# Design review: a minibinder for dihydrofolate reductase type 3

The binder covers a surface of dihydrofolate reductase type 3 built from several loops and the helices beside them, where exposed backbone and charged side chains mix with hydrophobic patches.

Target sequence: MLISLIAALAHNNLIGKDNLIPWHLPADLRHFKAVTLGKPVVMGRRTFESIGRPLPGRRNVVVSRNPQWQAEGVEVAPSLDAALALLTDCEEAMIIGGGQLYAEALPRADRLYLTYIDAQLNGDTHFPDYLSLGWQELERSTHPADDKNSYACEFVTLSRQR

Starting binder: MSRKYKIRVVAFQTIQKLRFKKPEYANDKKFHYKALLEAVKKEGFKISEKEFKEIFEEFWDDLMNI

Predicted starting complex, target first:
Amino acid sequence: MLISLIAALAHNNLIGKDNLIPWHLPADLRHFKAVTLGKPVVMGRRTFESIGRPLPGRRNVVVSRNPQWQAEGVEVAPSLDAALALLTDCEEAMIIGGGQLYAEALPRADRLYLTYIDAQLNGDTHFPDYLSLGWQELERSTHPADDKNSYACEFVTLSRQR
Amino acid sequence: MSRKYKIRVVAFQTIQKLRFKKPEYANDKKFHYKALLEAVKKEGFKISEKEFKEIFEEFWDDLMNI
């Protein structure tokens, strides 16, 4: 099973501020769907609460240390290891956040699906330092800024070199 | 950065907070329309109901098609 991370990064690998995403980029939302649809998604509880519902067409696994926590339409696991153990029959598992889950999963990741947002913003949550690990670029595409997307984006797929 | 983009960012920040505080309304379009309009006006943006409805409908479709 491939373990993959998908994230959108502003300058300095910024991914959030005050548990919120400080941008709205429909092009990135469409890319996220195109990459994750039909694959299991793994997320932390606060990321699930931010989304507010299970993502359609995908098996949703939420990592929570609270054994009482549950939500309709999701599977709950007490840890990343337990979540991945539920998914051993799947071809690819998609880690969709938040920052602590990215940091925990990065050493085990086979692929990164990164959106580089050309924005300098203030925030408190960052994607882990992935450049210390070996990566090969598989794909890169660009989306220019437009009337709905105030920042240009690059969509990059990286594969782990081992 | 455009005025419409700033309005969309305020809307997205507001819906993220509401989903956290009031999860029972997560998919309630009418609830969000009213709450997001109030939030945009509270941030000081002057906007007609017609203009806000156009922005909101597109914004809502973008989020519901994730």
């Amino acid at each position: 099973m491939l373990i993959s991370l998908i994230a959108a990064l502003a300058h300095n690998n910024l991914i959030g501020k005050d548990n919120l995403i400080p941008w709205h980029l429909p092009a990135d939302l469409r890319h996220f769907k195109a990459v994750t649809l039909g694959k299991p998604v793994v997320m932390g509880r606060r990321t699930f609460e931010s989304i507010g519902r299970p993502l359609p067409g995908r098996r949703n696994v939420v990592v929570s240390r609270n054994p009482q926590w549950q939500a309709e339409g999701v599977e709950v696991a007490p840890s990343l290891d337990a979540a991945l153990a539920l998914l051993t029959d799947c071809e690819e598992a998609m880690i969709i956040g938040g920052g602590q889950l990215y940091a925990e999963a990065l050493p085990r990741a086979d692929r990164l699906y990164l959106t580089y947002i050309d924005a300098q913003l203030n925030g408190d949550t960052h994607f882990p330092d992935y450049l210390s690990l070996g990566w090969q670029e598989l794909e890169r595409s660009t989306h220019p800024a437009d009337d709905k997307n105030s920042y240009a984006c690059e969509f990059v797929t990286l594969s782990r070199q081992r | 950065m455009s005025r419409k983009y700033k309005i969309r960012v305020v809307a997205f920040q507001t819906i993220q907070k509401l989903r956290f505080k009031k999860p029972e309304y997560a998919n309630d379009k009418k609830f969000h329309y009213k709450a997001l309009l109030e939030a945009v006006k509270k941030e000081g943006f002057k906007i007609s109901e017609k203009e806000f409805k156009e922005i909101f409908e597109e914004f809502w479709d973008d989020l519901m098609n994730i």

All structures and effects here come from computational prediction, and none has been confirmed by experiment. Each mutant is compared with the working design, the best one so far.

## 1. N65→Y

N65→Y is expected to hurt binding. In the binder's third helix, N65 hydrogen-bonds through its backbone to target K33. The mutant has no reliable pose, so any penalty from the ring's bulk is conjecture.

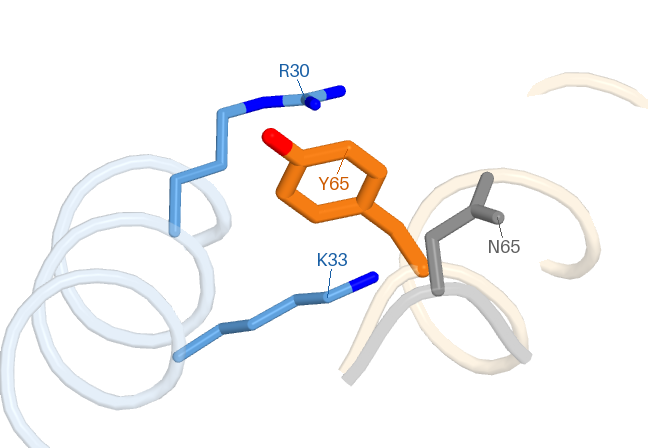
N65→Y near target R30 and K33, with the old side chain gray, the new one orange and target residues blue. Here and below, any dashes link polar atoms that lie close in one sampled model; the description keeps to bonds found in a majority of the models.

## 2. D62→H

D62→H makes a much poorer predicted binder. D62, also in the third helix, rests against target P26. Histidine removes the negative charge and adds a ring, but the mutant cannot be placed with confidence, leaving the cause open.

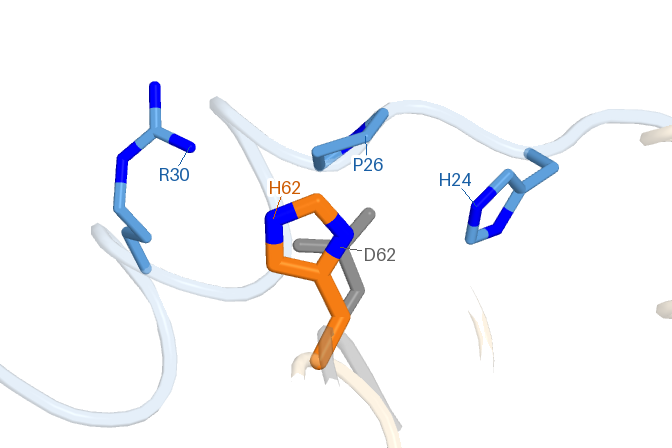
D62→H beside target H24, P26 and R30.

## 3. Q13→K, R19→A and N65→Q

Together, Q13→K, R19→A and N65→Q are predicted to weaken binding sharply. From the first helix, Q13 touches target L20, while R19 lies against target I51 and G52 and hydrogen-bonds to the I51 backbone. Alanine cannot keep that side-chain bond, but with N65 also changed and no dependable pose, no single mutation can be blamed.

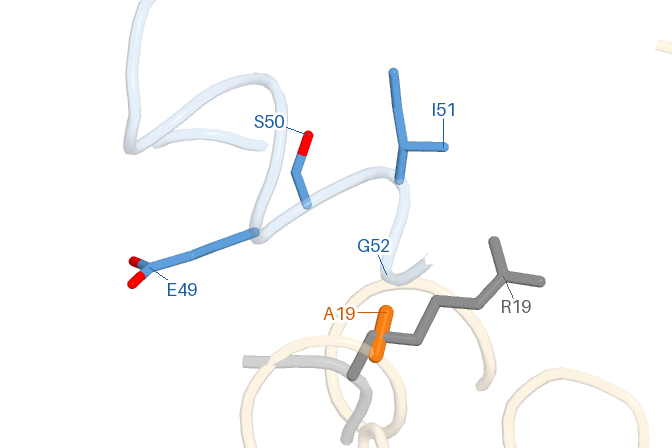
R19→A with target E49, S50, I51 and G52.

## 4. D62→M

D62→M is expected to hurt. A hydrophobic side chain might seem suited to target P26, yet the complex again has no trustworthy arrangement. Both replacements suggest that aspartate's small size or charge matters here.

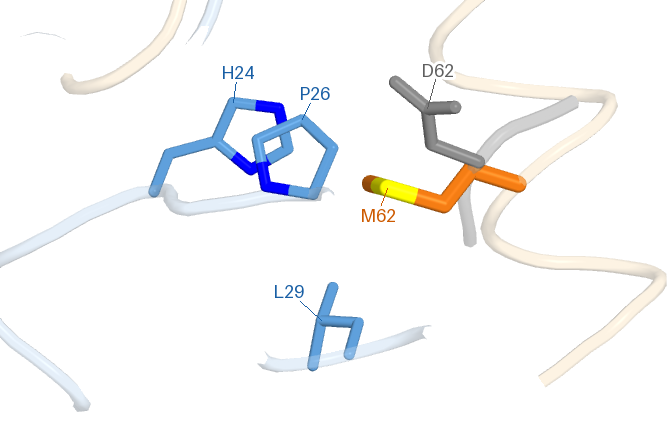
D62→M near target H24, P26 and L29.

## 5. F20→R

F20→R is predicted to strengthen binding greatly. The first-helix phenylalanine lies against target R46 and E49. Arginine leaves R46, keeps E49 and reaches target N19 and S50, hydrogen-bonding to S50 and the N19 backbone. This polar patch probably suits a long hydrogen-bond donor better than a hydrocarbon ring. R20 joins the working design.

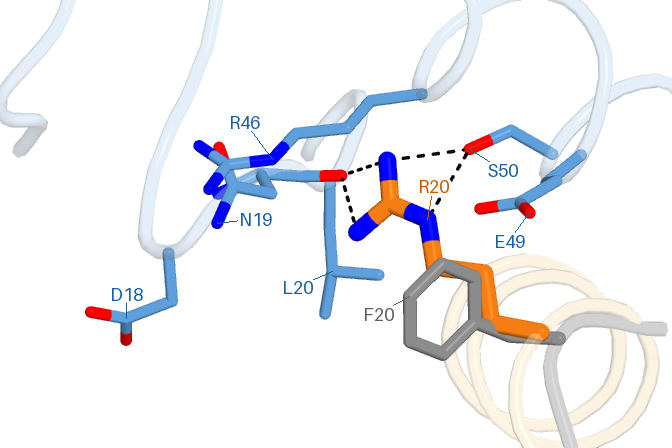
F20→R among target N19, R46, E49 and S50.

## 6. F12→N, Y25→H and L63→V

Combining F12→N, Y25→H and L63→V gives a better predicted binder. In the first helix, F12 packs against target I21 and H24; asparagine keeps H24 and hydrogen-bonds to the target's W23 backbone. Binder loop position 25 makes no consistent target contact either way. V63 loses leucine's backbone bond to target R53 and only grazes R53 and H24, while binder D62 gains a hydrogen bond to target H24.

The new polar contacts plausibly explain the gain, though the mutations cannot be credited separately. All three are carried forward.

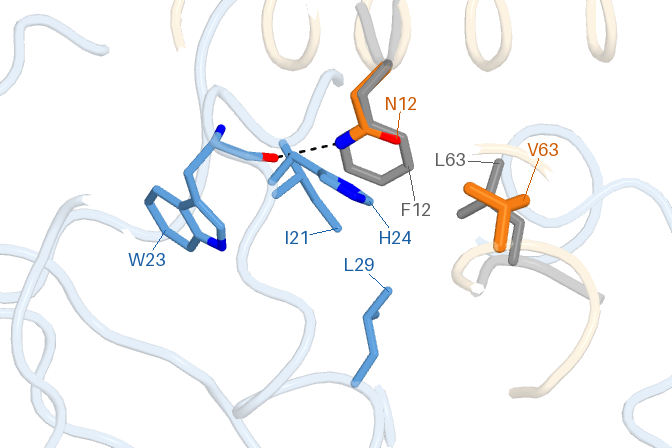
F12→N and L63→V with target I21, W23, H24 and L29.

## 7. Y33→F

Y33→F leaves predicted binding essentially unchanged. Neither ring at this second-helix position engages the target steadily, so removing the hydroxyl has little to disturb. Y33 stays.

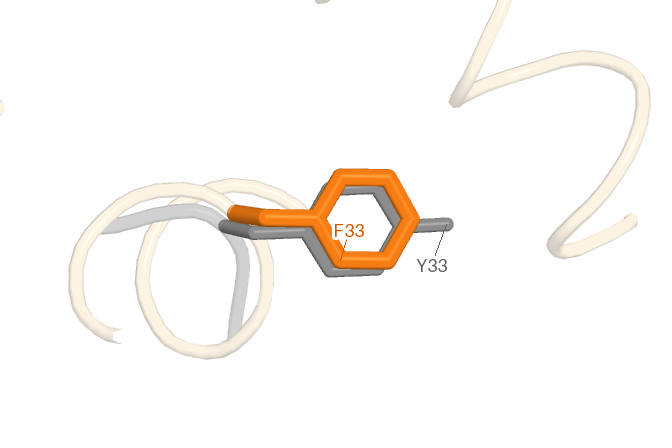
Y33→F, with no target residue close enough to draw.

## 8. R19→W

R19→W is expected neither to help nor to hurt. Tryptophan drops the hydrogen bond to target I51 but covers target S50, I51 and G52 and removes a positive charge near target R53. Binder V63 gains a backbone bond to R53, while binder R20 and N27 lose packing against target S50 and R53 respectively. These changes may cancel, and R19 stays.

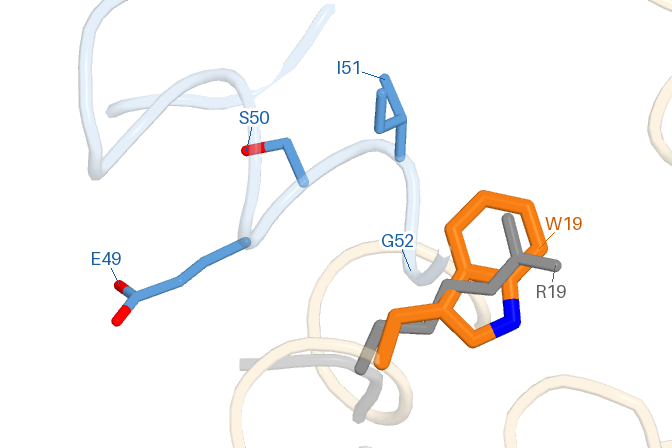
R19→W beside target S50, I51 and G52.

## 9. Q13→M

Q13→M is expected to help. Methionine keeps glutamine's contact with target L20 and extends to target P22, and a flexible nonpolar chain probably fits this hydrophobic pair better than an amide. Binder Y5 also shifts, leaving target Y151 for D147 and N149 and a hydrogen bond to the D146 backbone. The working design takes M13.

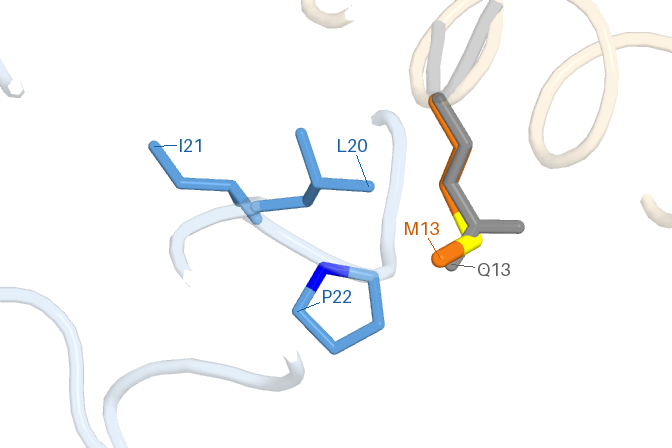
Q13→M against target L20, I21 and P22.

## 10. Y5→D, R8→L and H32→F

Y5→D, R8→L and H32→F together make little difference to predicted binding. In the first helix, D5 loses tyrosine's contacts with target D146, D147 and N149, keeping only S150. L8 still touches target H24 but lacks arginine's bond to the D147 backbone. Binder position 32 remains without stable target contact. The lost bonds appear dispensable, although compensation is possible. None of these mutations is kept.

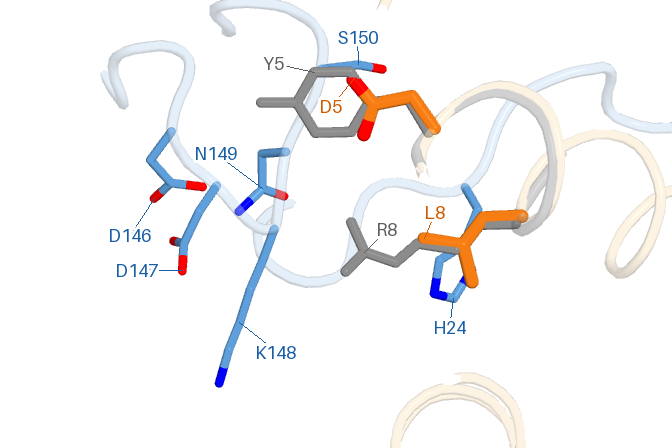
Y5→D and R8→L with target H24 and D146 through S150.

## 11. K17→M, N27→E and F59→H

The mutant with K17→M, N27→E and F59→H is a poorer predicted binder. M17 only brushes target L20, which lysine packs against, and binder R19 loses its packing on target I51. Loop residue E27 touches target R53 as asparagine does, with no salt bridge. H59, in the third helix, keeps target H24 and adds a hydrogen bond to it. Looser first-helix packing may outweigh that bond, but the individual effects are unresolved.

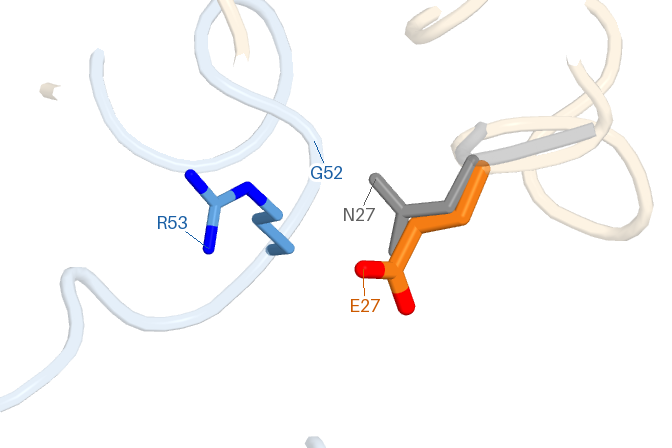
N27→E next to target G52 and R53.

## 12. N12→I, Q16→T and A26→Y

N12→I, Q16→T and A26→Y are jointly predicted to weaken binding. In the working design, N12 hydrogen-bonds to the target backbone at I21 and W23, and Q16 does so at I21. Those bonds vanish, leaving I12 against target H24 and T16 against target L20 and S50. Binder Y26 adds target R53 to alanine's G52 contact, while binder R19 and N27 lose packing. Unpaired target backbone is a likely cost, though no mutation is tested alone.

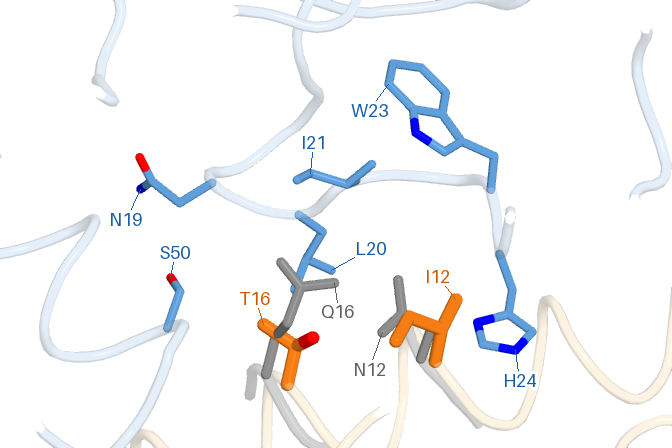
Q16→T and N12→I along target L20, I21, W23, H24 and S50.

## 13. Q16→L, K17→R and D62→K

Q16→L, K17→R and D62→K are expected to hurt badly as a set. Leucine cannot make Q16's bond to the target's I21 backbone, arginine enlarges a contact point with target L20, and lysine reverses the charge beside target H24 and P26. No convincing pose emerges to separate these effects, though earlier losses make position 62 a suspect.

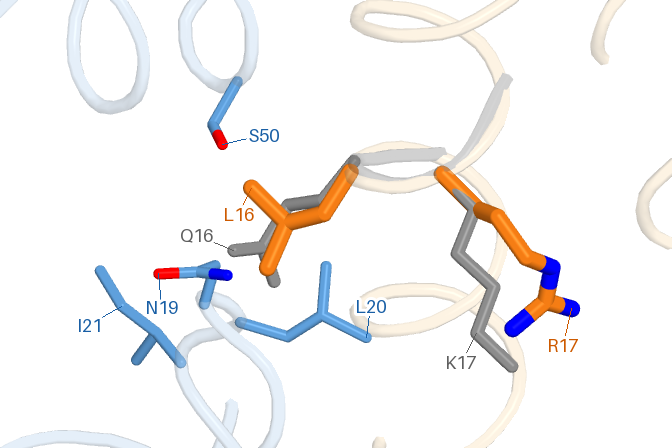
Q16→L and K17→R, laid onto the earlier design's pose, near target N19, L20, I21 and S50.

## 14. I66→K

I66→K is predicted to weaken binding severely. The binder's terminal isoleucine nestles against target L29, F32 and L55. Lysine retains L29, F32 and the backbone bond to target R58, but loses L55. Poorer packing and a charge in this hydrophobic pocket probably account for the loss.

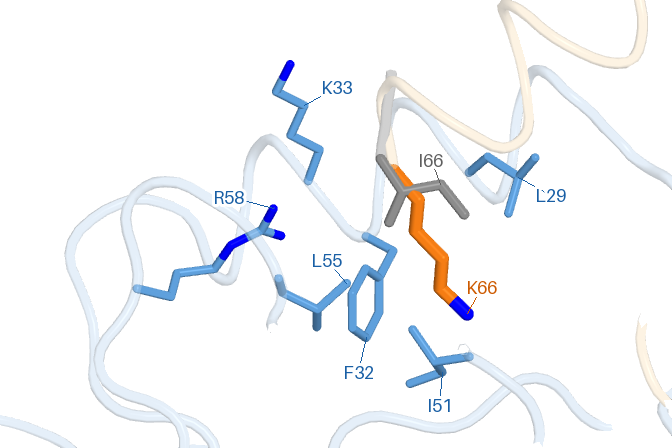
I66→K among target L29, F32, L55 and R58.

## 15. Y5→F

Y5→F is about as good a predicted binder as the working design. Phenylalanine loses the bond to the target's D146 backbone, keeps target D147, N149 and S150, and adds K148. The hydroxyl again seems optional, but Y5 stays.

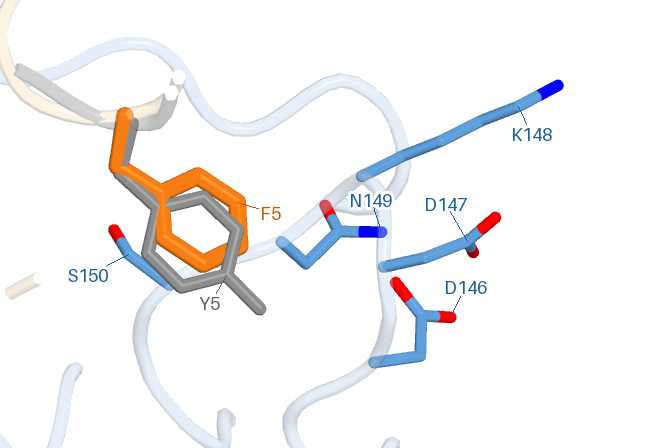
Y5→F against target D146 through S150.

## 16. R8→Q, R20→A and V63→A

R8→Q, R20→A and V63→A in combination are expected to hurt. Q8 keeps target H24 but loses the bond to target D147. A20 gives up target N19 and S50, retaining only E49, now with a backbone-to-backbone bond. A63 skims target L29, and binder Y5 swings from target D146, D147 and N149 toward H24 and Y151. Losing R20 is the likeliest cause, given its effect alone in mutant 5.

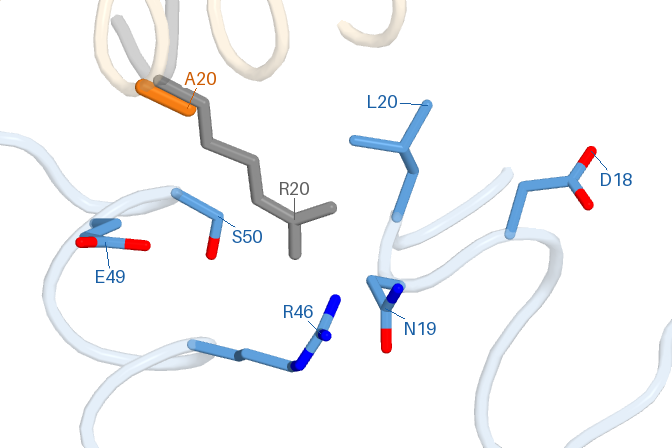
R20→A with target N19, R46, E49 and S50.

## The resulting design

The best design is mutant 9, carrying F12→N, Q13→M, F20→R, Y25→H and L63→V. It has a confidently modelled interface and is a far better predicted binder than the start.

Final binder: MSRKYKIRVVANMTIQKLRRKKPEHANDKKFHYKALLEAVKKEGFKISEKEFKEIFEEFWDDVMNI

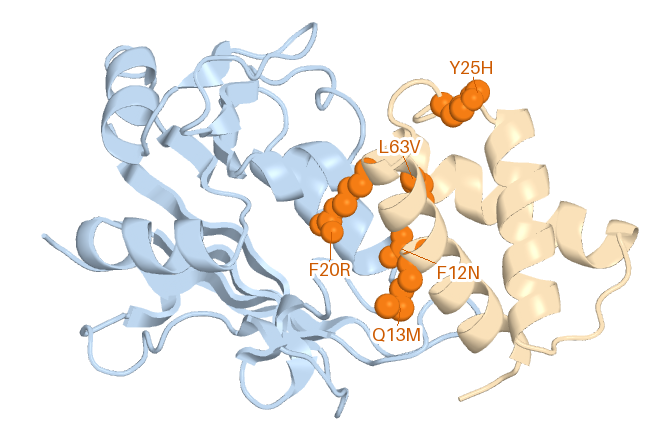
The final complex, with the target pale blue, the binder pale orange and side chains that differ from the start as orange spheres.

## What this target wants

The predictions favor a long hydrogen-bond donor at binder position 20, reaching target N19 and S50, and nonpolar side chains at 13, against target L20 and P22, and at 66, against target L29, F32 and L55. They also favor keeping aspartate at 62, beside target H24 and P26, and asparagine at 65, near target K33. Amides at 12 and 16 appear to suit the target's I21 and W23 backbone, though that evidence comes from combined mutations.

Binder positions 5, 8, 32 and 33 look more forgiving, and 19 accepts tryptophan. The changes to avoid, on these predictions, are lysine at 66, larger nonacidic residues at 62, tyrosine at 65 and, probably, removing the hydrogen-bonding side chains at 12, 16 and 20.